# Tuning a nanobody against an SCP2 domain-containing protein

Our target was an SCP2 domain-containing protein from Candidatus Marsarchaeota group 2: MAVFPSPEWLDNYVEALNSDPEFSRSTKGWVWVILFIVEEDGSKHSPGFLIEIADGVCRGHKYYVDAGSVNSPYRIWGPRQAWLDLIQGRIDPTKALGQGRIHVSANQATLGRFVETAKTLLSCLAAVQSDT

Our starting binder was a nanobody of 121 residues: QVQLQESGGGLVQPGGSLRLSCAASGFTFSDHNMYWVRQAPEKGLEWVSVITRIVGNKYYADSVKGRFTVSRDNAKNTLYLQMNSLKPEDAAQYYCAKGEQGQSQIEQLVRGQGTQVTVSS

In silico complex, binder last:
């Protein structure tokens, strides 16, 4: 069980993604570089992580102490508690996005596709055993 | 104007090696992930490899992992693909490609004219 968020937790999340047939199916034929931002109250910087997906597989990832320093147009972000609720299965990805608990940023032309990809990514959070 | 010019293709026997090069111009080469993709006759475009823009992380399709090596020289605006232990199923037109920041659909990548790799007994 790894602390969320952390480099070890990210390793486990990537393993969960690559074990999920829906992740493979929905990302086949695409390359995605996606930044996740975990907003923390009282912190000078928000931690986050980048994942790199190529043709149905998450092939790379990197943990950041300060996700604000990373330039990526495709982002999934929100307060720490919203992430914890997703990890612990208290809210599903569609509700988290629809209620504005989790946000996405994307180029307008690809926003709809990115929202669907984000739902798939968020759905895998509950498969990761996490220490808060 | 983005320009990508591939070279180094040719005819090789199974088990042989080739080194492809791609000369890039018309964009800031170091700011982009660079790709190799390939297309065999009457088949769709297949992703082969990517090398990332900043740290040079390298990723490969499972079918070529361990046999192919991608590299880049940002000072020369050149992308390379070293292909070892070539198989008949590697025969294809090989394209150097430039991706958009953050996402790309593989079939929509901006790519050059390609270079032909033929593997025959």
């Amino acid at each position: 069980m790894a602390v969320f968020p952390s480099p070890e937790w990210l390793d486990n999340y990537v393993e969960a993604l690559n074990s999920d047939p829906e992740f493979s199916r929905s990302t086949k034929g695409w390359v995605w570089v996606i930044l996740f931002i975990v907003e923390e109250d009282g912190s000078k910087h928000s931690p986050g992580f980048l994942i790199e997906i190529a043709d149905g597989v998450c092939r790379g990832h990197k943990y950041y102490v300060d996700a604000g320093s990373v330039n990526s147009p495709y982002r999934i972000w929100g307060p720490r508690q919203a992430w914890l609720d997703l990890i612990q299965g208290r809210i599903d990805p569609t509700k988290a996005l629809g209620q504005g608990r989790i946000h996405v940023s994307a180029n307008q032309a690809t926003l709809g596709r990115f929202v669907e990809t984000a739902k798939t990514l968020l759905s895998c959070l509950a498969a990761v055993q996490s220490d808060t | 104007q983005v320009q990508l010019q591939e070279s180094g293709g040719g005819l090789v026997q199974p088990g042989g090696s080739l080194r492809l090069s791609c000369a890039a111009s018309g964009f800031t080469f170091s700011d982009h992930n660079m790709y190799w993709v390939r297309q065999a006759p009457e088949k769709g475009l297949e992703w082969v490899s990517v090398i990332t823009r900043i740290v040079g992380n390298k990723y490969y399709a499972d079918s070529v992992k361990g046999r192919f090596t991608v590299s880049r020289d940002n000072a020369k605006n050149t992308l390379y693909l070293q292909m070892n232990s070539l198989k008949p199923e590697d025969a294809a037109q090989y394209y150097c490609a430039k991706g958009e920041q953050g996402q790309s659909q593989i079939e929509q990548l901006v790519r050059g004219q390609g270079t032909q790799v033929t593997v025959s007994s």

Every structure and binding outcome here was computed, and none came from an assay. Residues are numbered sequentially along each chain, without an antibody scheme.

Let's begin with the site, mostly strands and loops. The binder's CDR3 made backbone hydrogen bonds to target Gly29, Val31 and Val33, while CDR1 touched target Val31 and CDR2 reached target Glu52. From the framework, binder Trp47 lay against target Ala54, Asp55 and Arg59, and binder Asp62 formed a salt bridge with that arginine.

Each candidate added one binder mutation to the working design, meaning the best so far.

## 1. Tyr59 to Gln

The predicted change for Tyr59 to Gln was a large decrease in binding. This CDR2 tyrosine had hydrogen-bonded to target Glu52 and rested against Glu52, Arg59 and Gly60. The glutamine variant could not be placed reliably, so lost nonpolar packing was only a possible explanation.

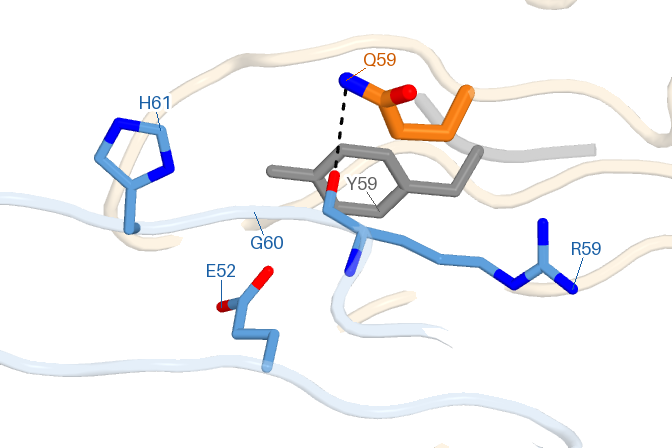
Tyr59 to Gln, with the old side chain gray, the new one orange, and target Glu52, Arg59, Gly60 and His61 blue. Here and below, any dashes link polar atoms that lie close in one sampled model; the description keeps to bonds found in a majority of the models.

## 2. Tyr59 to Arg

Tyr59 to Arg was predicted to bind far more weakly than the working design. Arginine might have paired with target Glu52, but it would also have put a positive charge where the ring had met target Arg59. No dependable structure emerged to settle the question.

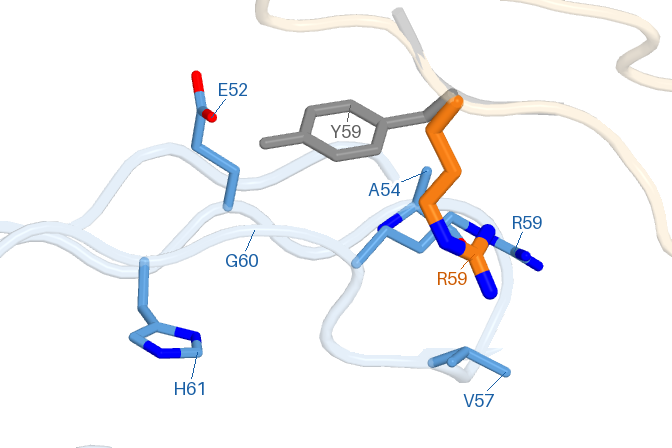
Tyr59 to Arg, overlaid on the earlier pose, near target Glu52, Arg59 and Gly60.

## 3. Asn33 to Leu

With Asn33 to Leu, the candidate likely ranked below the working design as a binder. This CDR1 asparagine had only grazed target Val33, and the leucine's placement was uncertain. The contacts did not explain the loss.

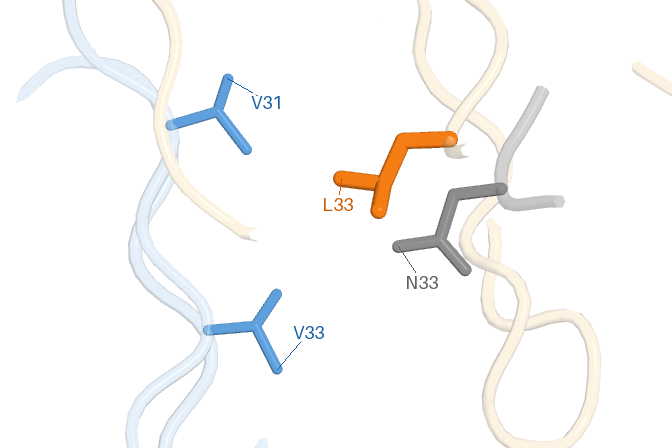
Asn33 to Leu, beside target Val31 and Val33.

## 4. Thr52 to Asn

In the modelled complex, the Thr52 to Asn variant bound far less favorably. The threonine, in CDR2, had brushed target Glu52. The variant had no trustworthy pose, though a more polar side chain may have suited this spot poorly.

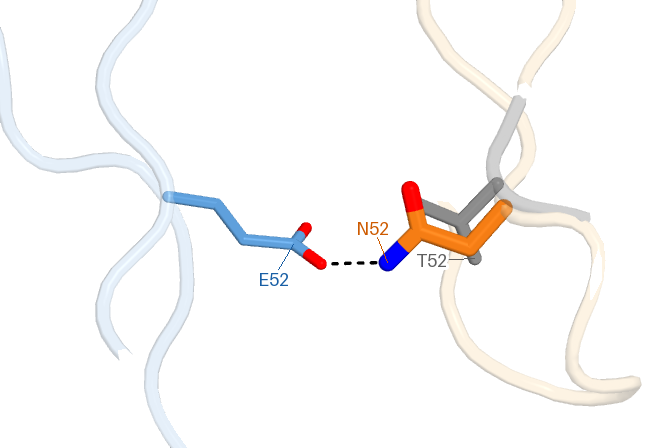
Thr52 to Asn, beside target Glu52.

## 5. Tyr35 to Arg

According to the model, Tyr35 to Arg likely diminished binding sharply. The CDR1 tyrosine had covered target Val31, and the variant's arrangement was unresolved. A charged group was presumably a poor partner for that hydrophobic valine.

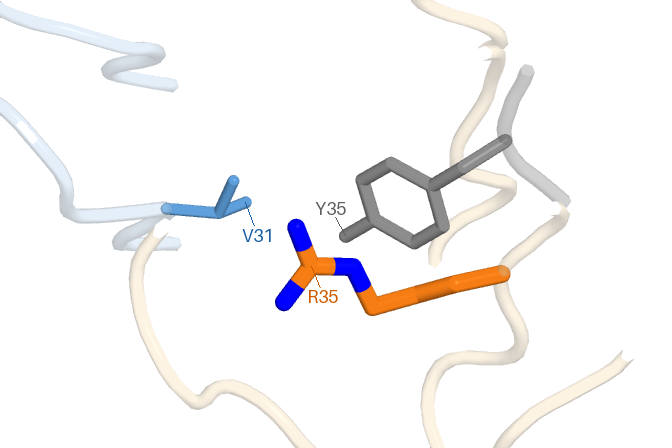
Tyr35 to Arg, beside target Val31.

## 6. Asn57 to Glu

For Asn57 to Glu, computed binding fell steeply. This CDR2 asparagine had lightly touched target Glu52. Repulsion between two carboxylates was a plausible cause, although there was no reliable geometry to check it against.

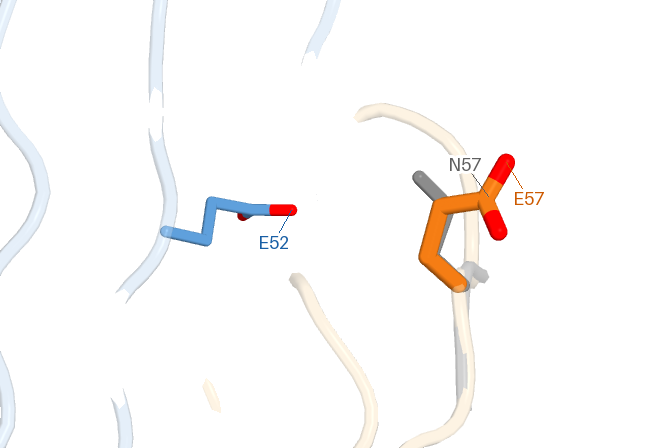
Asn57 to Glu, overlaid on the earlier pose, near target Glu52.

## 7. Thr52 to Lys

Thr52 to Lys gave a binder expected to be much weaker than the working design, which was still our starting sequence. Threonine's marginal contact with target Glu52 gave way to an uncertain pose. Apparently an opposite charge near that glutamate was not enough.

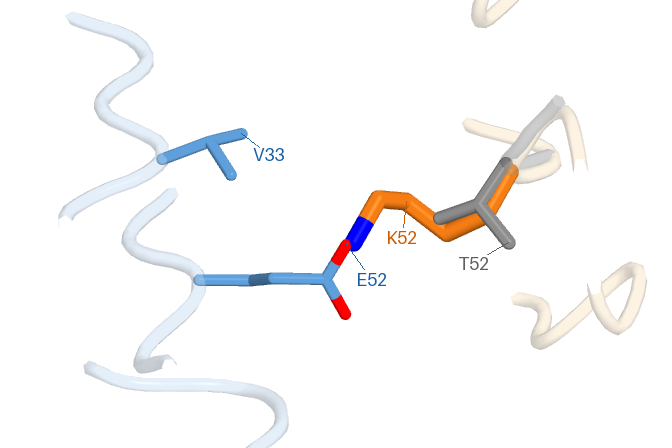
Thr52 to Lys, overlaid on the earlier pose, near target Val33 and Glu52.

## 8. Thr52 to Leu

With Thr52 to Leu, the candidate ranked far above the working design in predicted binding. Where threonine had scarcely reached target Glu52, leucine packed against both Glu52 and Val33. Taken with asparagine and lysine, this suggested a space suited to an uncharged, hydrophobic side chain. Leu52 was carried forward.

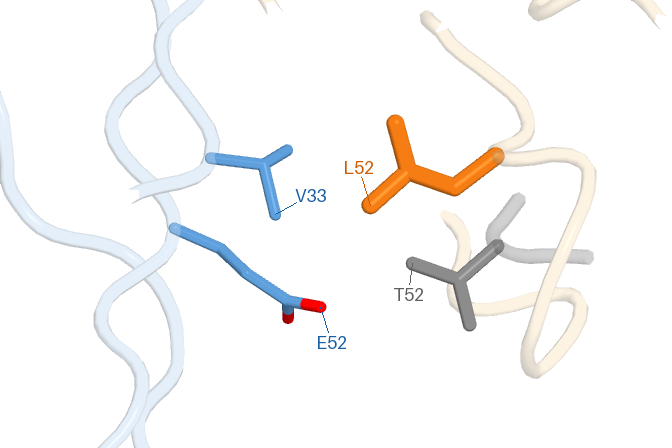
Thr52 to Leu, beside target Val33 and Glu52.

## 9. Val55 to Asn

In the computed complex, the Val55 to Asn variant bound far more favorably. This CDR2 valine had made no consistent target contact, whereas asparagine hydrogen-bonded to target Glu52. An amide can donate to a carboxylate, which probably explained the gain. Asn55 joined Leu52 in the working design.

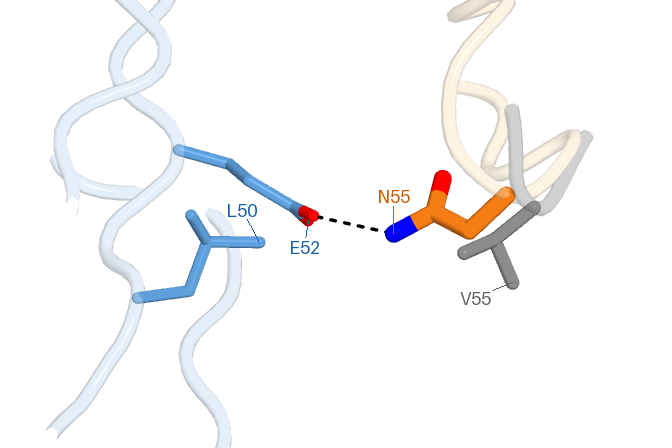
Val55 to Asn, beside target Leu50 and Glu52.

## 10. Tyr59 to Trp

The model indicated that Tyr59 to Trp likely weakened binding greatly. Tryptophan still lay against target Arg59 but lost Gly60 and all contact with Glu52, including the hydrogen bond. Elsewhere, binder Gln103 picked up packing against target Trp30. The larger ring may have fitted poorly and shifted the binder.

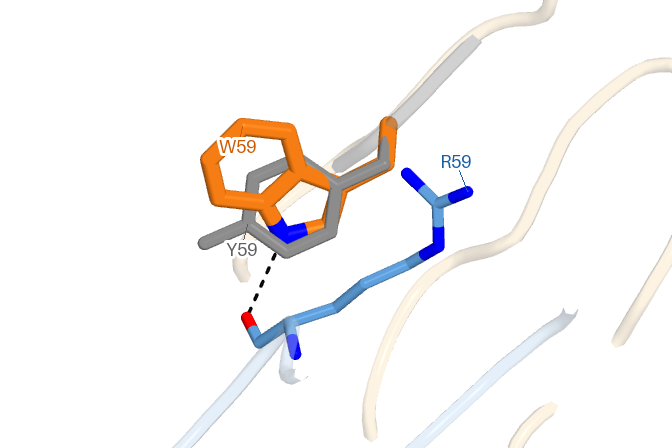
Tyr59 to Trp, with the old binder overlaid on the new pose, near target Arg59.

## 11. Ile54 to Val

The predicted effect of Ile54 to Val was a decrease in binding. This CDR2 isoleucine had nestled against target Val33 and Leu50, while valine only skimmed target Val33 and Asn71. One carbon shorter, it seemed too small to cover that hydrophobic patch.

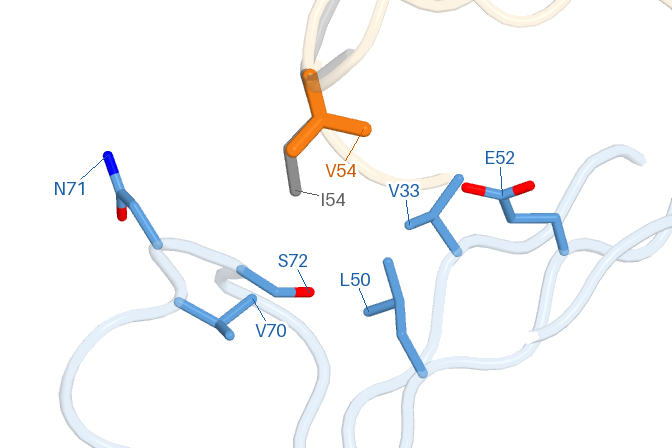
Ile54 to Val, among target residues including Val33, Leu50 and Asn71.

## 12. Gln103 to Val

Gln103 to Val was predicted to bind about as strongly as the working design. In CDR3, glutamine had contacted target Trp32, Tyr74 and Thr110. Valine kept these and added target Trp30, with no evident benefit, so glutamine stayed.

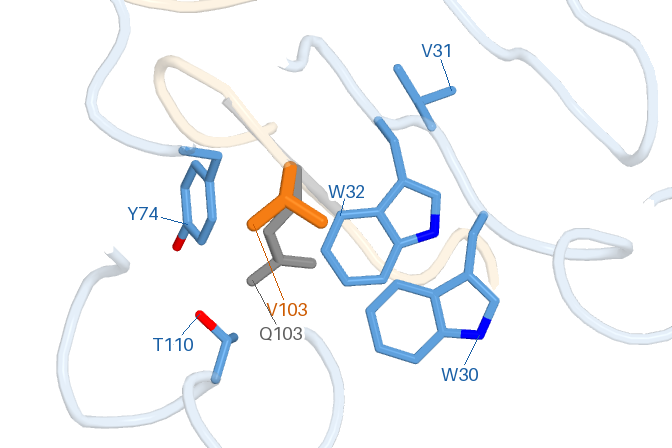
Gln103 to Val, near target Trp30, Trp32, Tyr74 and Thr110.

## 13. Gln103 to Gly

With Gln103 to Gly, the candidate likely ranked above the working design as a binder. Glycine kept only faint contact with the surface glutamine had covered. But notice binder Glu100, which now packed against target Tyr74 and hydrogen-bonded to both Tyr74 and Asn107. Removing a side chain may have given CDR3 the room or flexibility to bring it in. Gly103 was kept.

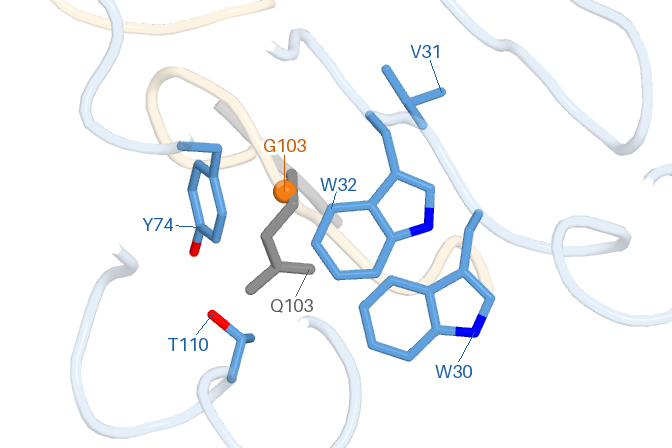
Gln103 to Gly, near target Trp30, Trp32, Tyr74 and Thr110.

## 14. Gly103 to Leu

Modelled with the target, the Gly103 to Leu variant bound far less favorably. Leucine made real contact with target Trp30, Trp32, Tyr74 and Thr110, which glycine had merely brushed, but binder Glu100 lost its hold on target Tyr74 and Asn107. This supported the idea that Glu100's interactions were worth more than packing from position 103.

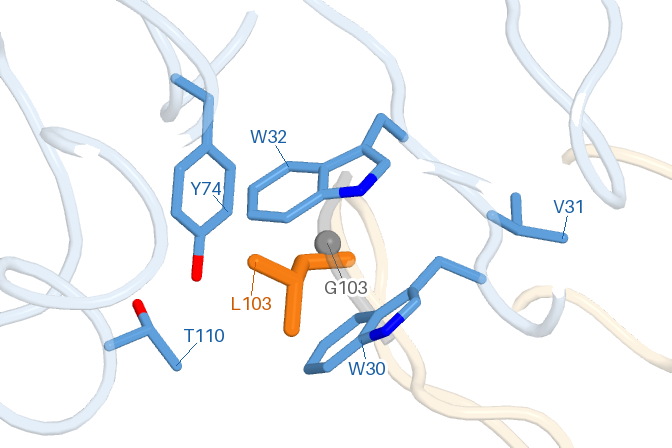
Gly103 to Leu, near target Trp30, Trp32, Tyr74 and Thr110.

## 15. Tyr59 to Leu

By the model's account, Tyr59 to Leu likely had little effect on binding. Leucine retained target Arg59 but gave up Glu52 and Gly60. Binder Ile54 gained packing against target Ser72, and binder Asn57 against target Glu52, while binder Gln101 lost target Pro73.

So tyrosine's hydrogen bond seemed dispensable in this design. Perhaps a compact hydrophobic residue allowed compensating adjustments, though glutamine, arginine and tryptophan had been tried in earlier working designs. Tyr59 stayed.

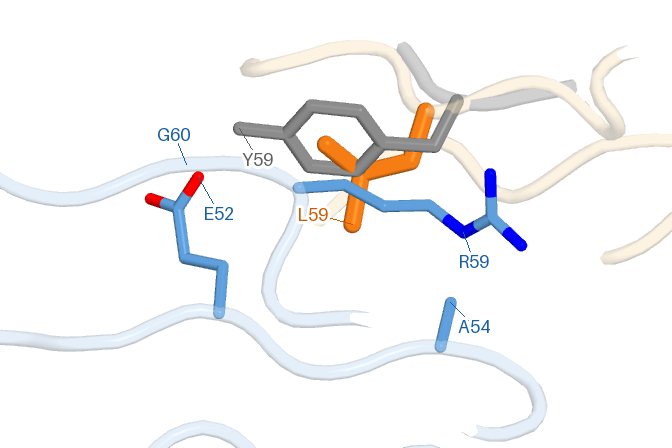
Tyr59 to Leu, near target Glu52, Ala54, Arg59 and Gly60.

## 16. Ile106 to Lys

The computed result of Ile106 to Lys was a large drop in binding. This CDR3 isoleucine had sat against target Gly29, Trp30, Val31 and Asp55. Lysine kept only the packing and backbone hydrogen bond with Gly29. Farther away, binder Ile54 lost target Val33 and Leu50, and binder Glu100 lost its hydrogen bond to target Tyr74. The isoleucine probably helped seat the wider interface, and it was retained.

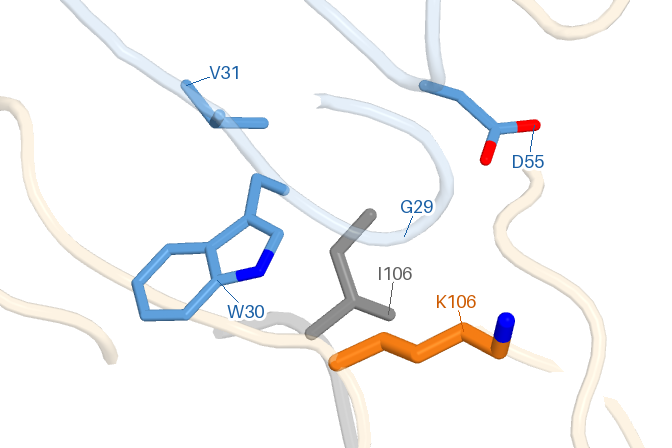
Ile106 to Lys, near target Gly29, Trp30, Val31 and Asp55.

## What this target wanted

The best design carried Thr52 to Leu, Val55 to Asn and Gln103 to Gly: QVQLQESGGGLVQPGGSLRLSCAASGFTFSDHNMYWVRQAPEKGLEWVSVILRINGNKYYADSVKGRFTVSRDNAKNTLYLQMNSLKPEDAAQYYCAKGEQGGSQIEQLVRGQGTQVTVSS

Its predicted binding was far better than the start's, and its interface was modelled with confidence.

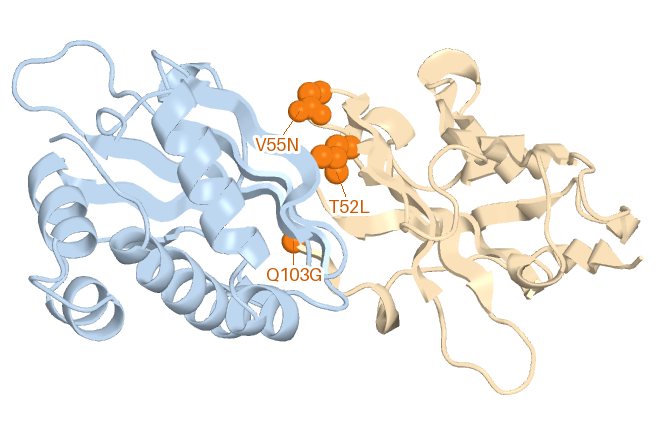
The whole final complex, with the target pale blue, the binder pale orange and the side chains changed from the start as orange spheres.

So what should you take away? In CDR2, the predictions favored hydrophobic Leu52 and Ile54 over target Val33, with Ile54 also reaching target Leu50. Around target Glu52 they favored neutral hydrogen-bond donors, binder Asn55 and Asn57. Binder position 59 accepted tyrosine or leucine against target Arg59.

Over target Val31, they favored the nonpolar surfaces of binder Tyr35 and Ile106. They also preferred glycine at binder position 103, apparently so that Glu100 could reach target Tyr74 and Asn107. The CDR3 backbone hydrogen bonds persisted, as did the contacts of framework Trp47, Tyr60 and Asp62, which were never mutated.

On the binder, the predictions argued against arginine at 35, lysine or asparagine at 52, glutamate at 57, and lysine at 106. They also disfavored glutamine, arginine or tryptophan at 59, the shorter valine at 54, and leucine at 33 or 103, even though leucine at 103 added packing of its own.